The target is a lipocalin-like domain-containing protein from Capnocytophaga, possibly a single domain of it.

Target sequence: MKYISLFFISVFVGITTSCKQEITKQELSALNGYWEIEKVTTAEGQVKEYKINTTVDYIQLEENEKGFRKKVYPNLNGRYQTSDNAEFFTLKKNTDTQWEIIYQTNENTWTEILTSINANHFQVLNQAGVTYHYKRWQSFDLQQ

Starting minibinder sequence: GLEIEVGENEIKVYLTVKEITEEVKEFLRAVAAAAEENGYQVFVNVSPSEDEVYVLLHMIRKQ

Predicted complex (target, then binder):
């Protein structure tokens, strides 16, 4: 019986210390800027890491929790070409106090859950249980 | 490190260095210039990590 009491105490302490703070509306502004995939985690927990990519994602968030996302293709002078297509999105809290990124194109609608965000990283969970980890990206001018 | 992937209409050059020195920049500019002379459009990404800097030149044949 003594080890059962210790187990309950450990569980209660774990529960109180593992309570996750929800992402605030103010923290959403960190989505603005340029991002590169660094890691993808499957629903089964398998990880693929990316050291570098051919494209970067640009995200612009507007005042009404709306925004768009575009691919950009960096070049030597620190400038970029952008894709012709933007994926427009809306940010909404769901009934579980999670922020959803709801993308809408002419053909499709899909949703990702924003699971974490700070100045240099953000993470989303898609509807298939795949987690995408992004790192903030900065351009380099290689002609100076 | 240097790694090259060659496709029918694209070439990818992966470079890993400790830092972006002037010698690295001159190499990248020379490769990009040669690629453009040979009908490729060139994109260059640079992605620093804690210990290294990764560079990708992506050359796409112009139509």

All structures and effects on binding described here are computer predictions, not laboratory measurements.

What does Y14W/K25G/V44I/Y54F do to the starting binder? Its Tyr14 and Tyr54 lie against the target's Ile52, Lys25 meets target Leu142, and Val44 touches target Leu76 and Leu142 while pairing backbones with Pro74.

Result: The mutant is predicted to bind far more weakly, and the starting design stays. No reliable pose emerges, so no single substitution can be blamed.

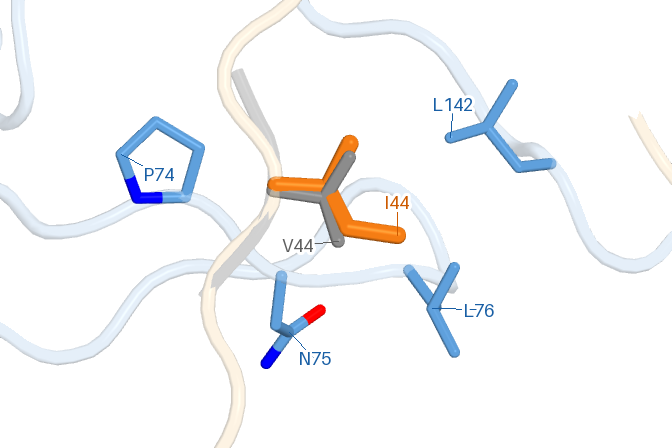
V44I, overlaid on the starting pose near target Pro74, Leu76 and Leu142, with the old side chain gray, the new one orange and target residues blue. In every panel, a dashed line is a polar contact in that particular model; the discussion ignores those that don't recur across predictions.

How does R29E/Q41I/P48S/V55I compare with the start? The binder's helical Arg29 hydrogen-bonds to the target's Leu142 backbone, and Gln41 to target Gln81. Pro48 and Val55 only graze the target.

Result: Predicted affinity falls sharply. Both hydrogen bonds vanish, and binder Val44 and Val46 lose target Leu142. Neither glutamate nor isoleucine can donate a side-chain hydrogen bond, which may contribute.

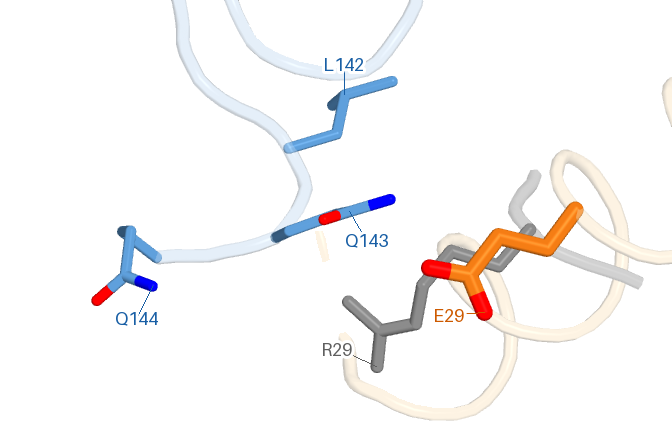
R29E beside target Leu142, Gln143 and Gln144.

What about S47T alone? Ser47, on the binder's third strand, touches the target's Ile52 and hydrogen-bonds to its Glu36, Lys135 and Lys51 backbone.

Result: Predicted binding is reduced. Thr47 keeps only the Glu36 bond and the Ile52 contact. Its extra methyl group may fit poorly in a tight spot.

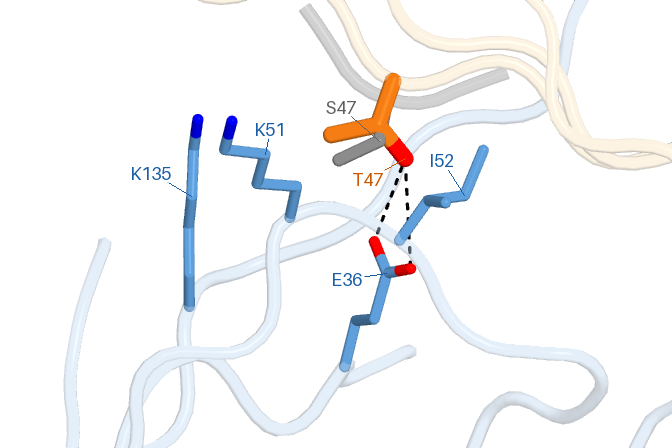
S47T among target Glu36, Lys51, Ile52 and Lys135.

How does I20V/V42A/F43W/V46I fare? The binder's Phe43 rests on target Tyr73, Pro74 and Gln81, and Val46 on target Phe140 and Leu142. Ile20 and Val42 make only glancing contact.

Result: This is a large predicted loss, with no dependable pose. Enlarging two contact residues might disturb the third strand's fit, but their effects cannot be separated.

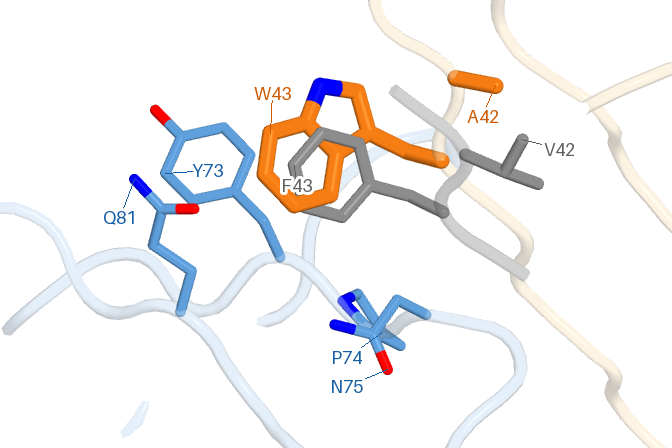
F43W and V42A near target Tyr73, Pro74, Asn75 and Gln81.

What happens with V44L? The binder's Val44 makes a backbone hydrogen bond with target Pro74 and points its side chain at target Leu76 and Leu142.

Result: The mutant is predicted to bind more tightly and becomes the best design so far. Leu44 keeps those contacts and adds target Phe140, although binder Val46 loses Leu142 and Ser47 loses its Lys51 bond. The longer nonpolar side chain probably fills this hydrophobic patch better.

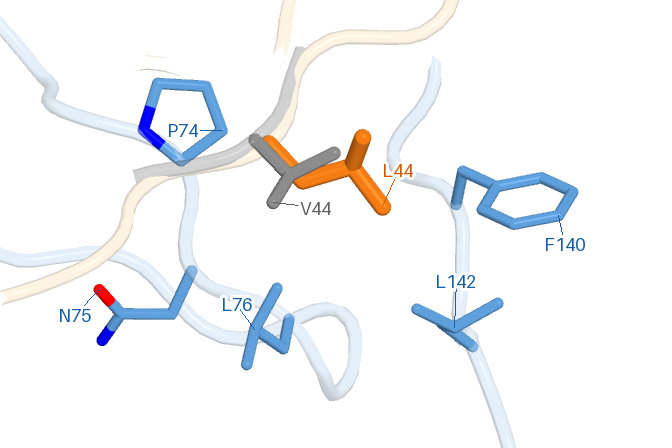
V44L with target Pro74, Leu76, Phe140 and Leu142.

What does L44E do at the same position, where the binder's leucine touches target Leu76, Phe140 and Leu142?

Result: It is predicted to be severely damaging, so leucine stays. Glu44 retains the backbone bond and Leu76 but loses Phe140 and Leu142. The binder's helix also gives up packing at Leu28, Arg29 and Ala32. Burying a charge among nonpolar side chains is the likely cost.

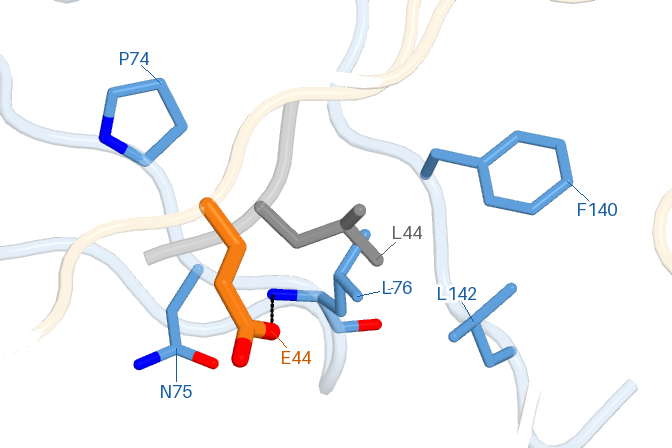
L44E with target Pro74, Leu76, Phe140 and Leu142.

How does V46N/P48S/Y54Q/L56A affect the Leu44 design? The binder's Val46 touches target Phe140, and Pro48 grazes Lys135. On its fourth strand, Tyr54 covers target Lys51 and Ile52, and Leu56 covers Ile52 and Thr54.

Result: Predicted affinity drops steeply, and the binder has no reliable placement. Making three packing residues smaller or more polar plausibly removes too much hydrophobic surface.

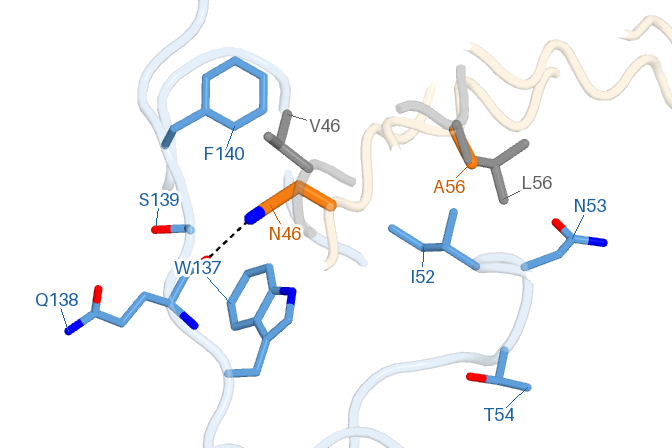
V46N and L56A near target Ile52, Thr54, Trp137 and Phe140.

What is the effect of A32L? The binder's Ala32 sits on the helix, against the target's Leu76.

Result: The mutant is predicted to bind more weakly. Leu32 still touches Leu76 and gains no partner. The contacts do not explain the loss, though space may be limited here.

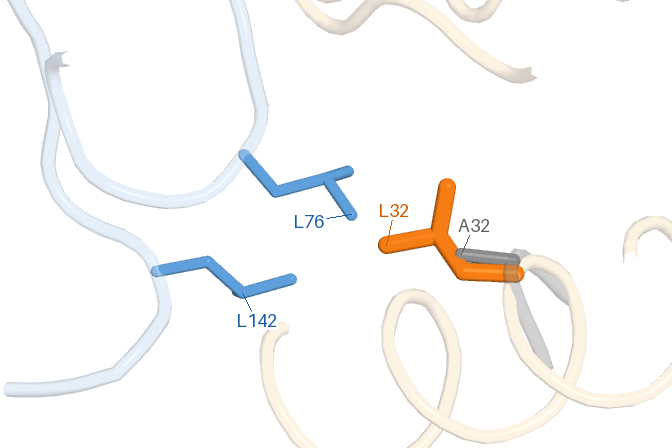
A32L beside target Leu76 and Leu142.

What does H58Y change? His58, on the binder's fourth strand, lies against the target's Thr54.

Result: The substitution is predicted to be advantageous and joins Leu44 in the best design so far. Tyr58 keeps Thr54 and also reaches target Tyr73, suggesting that the larger ring usefully bridges the two.

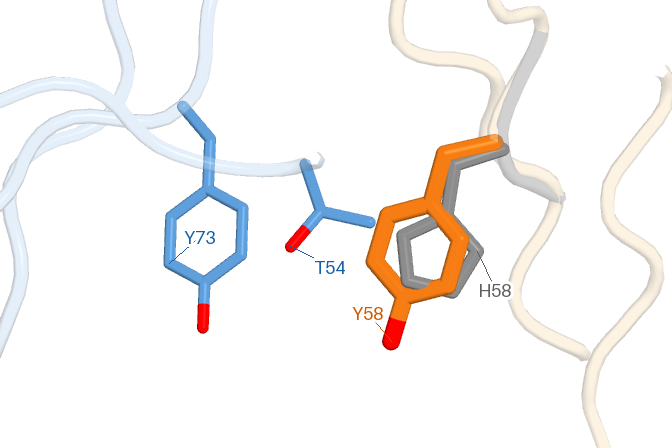
H58Y with target Thr54 and Tyr73.

How does V42L/F43W/S47A/Y54F compare with that design? The binder's Val42 grazes target Leu76, and Phe43 touches Tyr73, Pro74, Asn75 and Gln81. Binder Ser47 bonds to target Glu36 and Lys135, while Tyr54 covers Lys51 and Ile52.

Result: Predicted binding is reduced. Leu42 gains packing on Leu76 and Phe54 keeps its partners, but Trp43 loses Pro74 and Ala47 lacks the serine's bonds. Binder Ala32, Gln41 and Tyr58 also lose target Leu76, Gln81 and Tyr73, respectively. The bulkier pair at 42 and 43 may displace its neighbors.

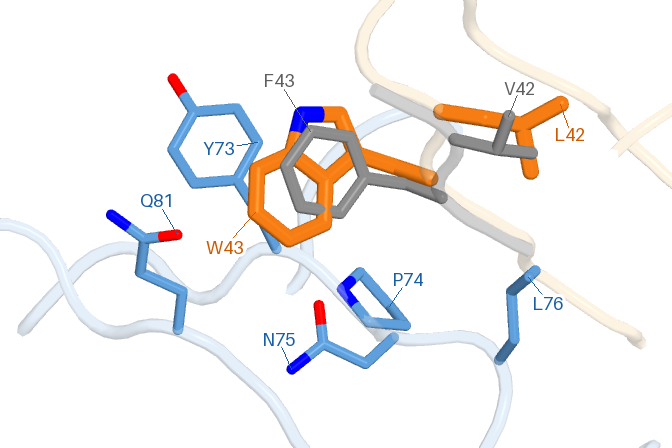
F43W and V42L near target Tyr73, Pro74, Leu76 and Gln81.

What about E26D/S47A/P48R/M59L? The binder's Ser47 bonds to target Glu36 and Lys135 and touches Ile52, and Pro48 grazes Lys135. Glu26 and Met59 have no lasting target contact.

Result: Predicted affinity rises, and all four substitutions enter the best design so far. Ala47 keeps only Ile52, Arg48 brushes target Phe140, and binder Lys12 now meets target Thr54. The serine's hydrogen bonds appear dispensable, but the contacts do not reveal which substitution helps.

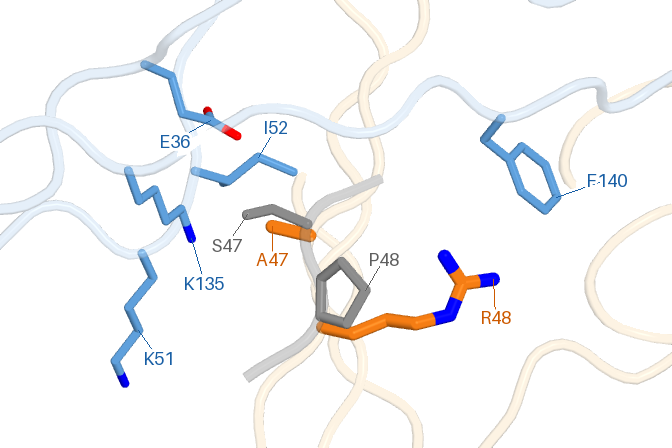
S47A and P48R near target Glu36, Ile52, Lys135 and Phe140.

How does E37K/Q41E/A47S/Y58H fare on this background? The binder's Glu37 has no stable target contact, Gln41 bonds to target Gln81, Ala47 touches Ile52, and Tyr58 spans Thr54 and Tyr73.

Result: The predicted loss is large. Glu41 keeps the Gln81 bond and Ser47 regains its hydrogen bonds, but His58 loses Tyr73, and binder Asn45 no longer bonds to target Glu36. Undoing the favorable tyrosine probably contributes, and serine may compete with Asn45 for that glutamate.

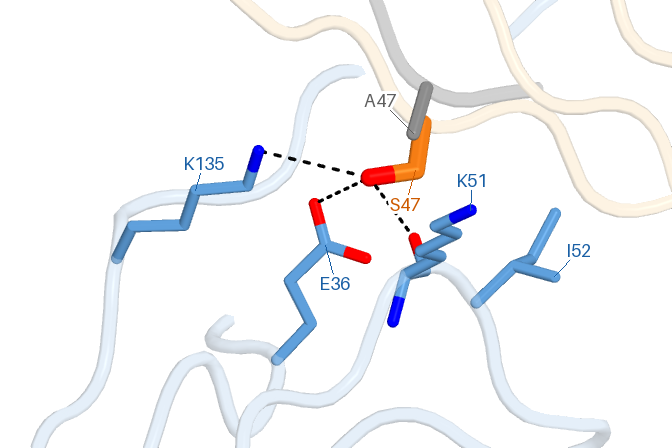
A47S among target Glu36, Lys51, Ile52 and Lys135.

What does I20V do by itself? Ile20, in a binder loop, now rests on the target's Phe140.

Result: Predicted binding is essentially unchanged, and Ile20 is retained. Valine still reaches Phe140, so the extra carbon seems to matter little.

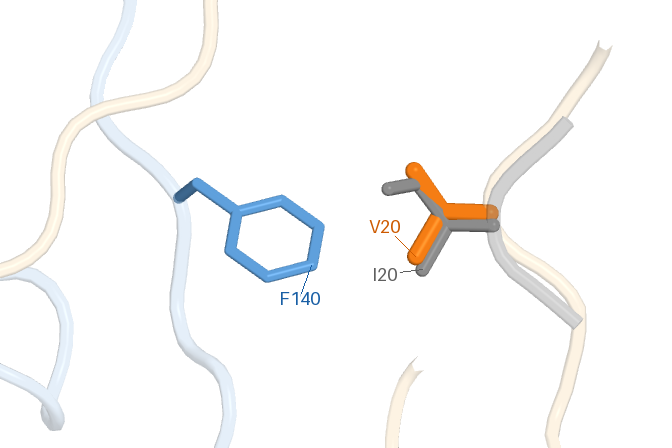
I20V beside target Phe140.

What follows from E36R? The binder's own Glu36, on the helix, only skims the target's Leu76.

Result: The substitution is predicted to be damaging. Arg36 makes no more contact than glutamate did, and binder Ala32 loses Leu76. The longer, oppositely charged side chain may shift the helix, though the cause is unclear.

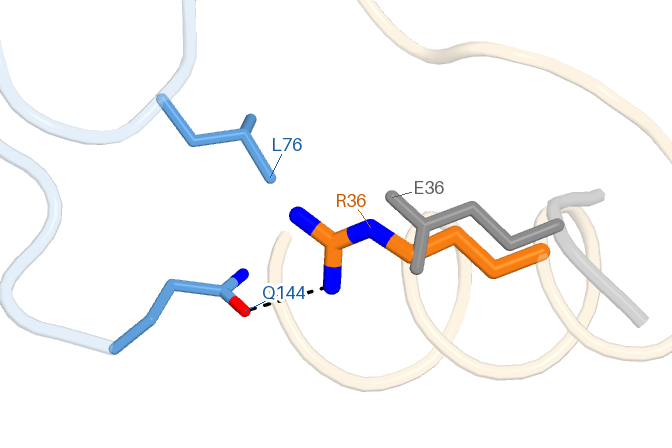
Binder E36R near target Leu76 and Gln144.

How does Y14D behave? Tyr14, on the binder's second strand, lies against the target's Ile52.

Result: Predicted affinity falls. Asp14 hardly reaches Ile52, and a short, charged side chain is probably a poor substitute for a ring over this nonpolar residue.

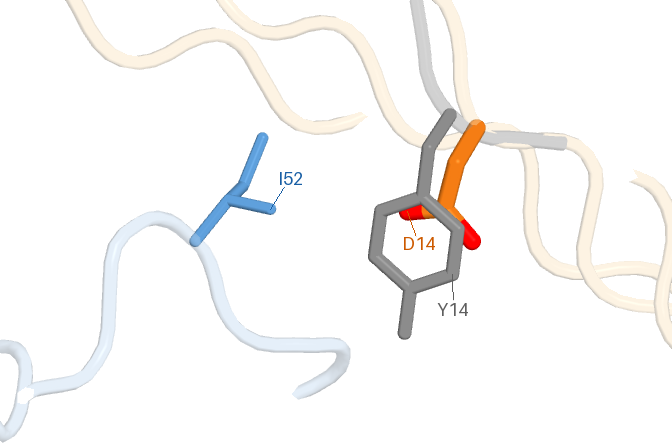
Y14D beside target Ile52.

What does K25R/A47S/V55I/Y58Q do? The binder's Lys25 touches target Leu142, Ala47 touches Ile52, Val55 grazes Ile52, and Tyr58 spans Thr54 and Tyr73.

Result: The mutant is predicted to bind much more weakly. Arg25 adds target Phe140 and backbone bonds to Asp141 and Leu142, and Ser47 recovers its hydrogen bonds. However, Gln58 loses Tyr73, while binder Lys12, Phe43 and Asn45 lose target Thr54, Pro74 and Glu36, respectively. The added bonds apparently cannot offset these losses, although no substitution is isolated.

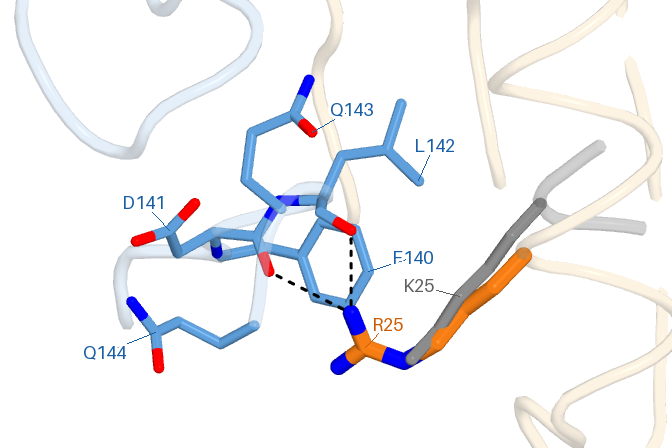
K25R near target Phe140, Asp141, Leu142 and Gln143.

The best design overall carries E26D/V44L/S47A/P48R/H58Y/M59L. It is predicted to bind far more tightly than the start, with a confidently modelled interface.

Final sequence: GLEIEVGENEIKVYLTVKEITEEVKDFLRAVAAAAEENGYQVFLNVARSEDEVYVLLYLIRKQ

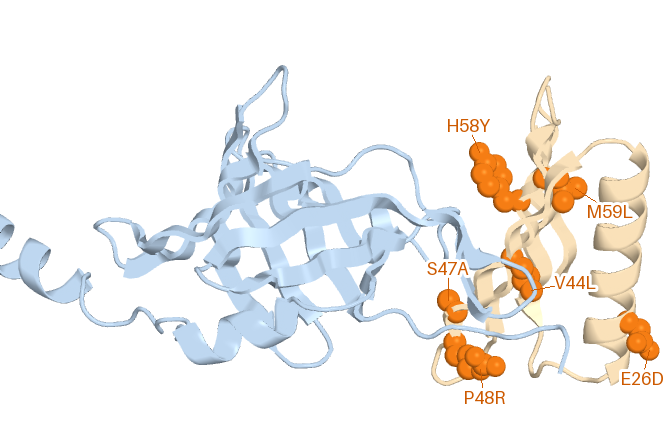
The final complex, with the target pale blue, the binder pale orange and side chains that differ from the start as orange spheres.

The predictions favor a binder whose third strand pairs with the target's Pro74 backbone at position 44 and places leucine against target Leu76, Phe140 and Leu142. Binder Ile20 (or valine), Lys25, Leu28, Arg29, Ala32 and Val46 surround that patch. They also favor an aromatic ring at binder position 14, which covers target Ile52 along with Tyr54 and Leu56, and tyrosine at 58 to bridge target Thr54 and Tyr73.

The best design also keeps Phe43 on target Tyr73 and Pro74, and hydrogen bonds from Asn45 to target Glu36, Asn53 and Trp137, from Gln41 to Gln81, and from Arg29 to the Leu142 backbone. None of these binder residues was varied alone. Alanine appears sufficient at 47.

The predictions disfavor acidic side chains at binder positions 44 and 14, leucine at 32, arginine at 36 and threonine at 47. Tryptophan at 43 appears only in mutants predicted to bind more weakly, always with other substitutions. Overall, well-fitted nonpolar packing seems to count for more than additional hydrogen bonds.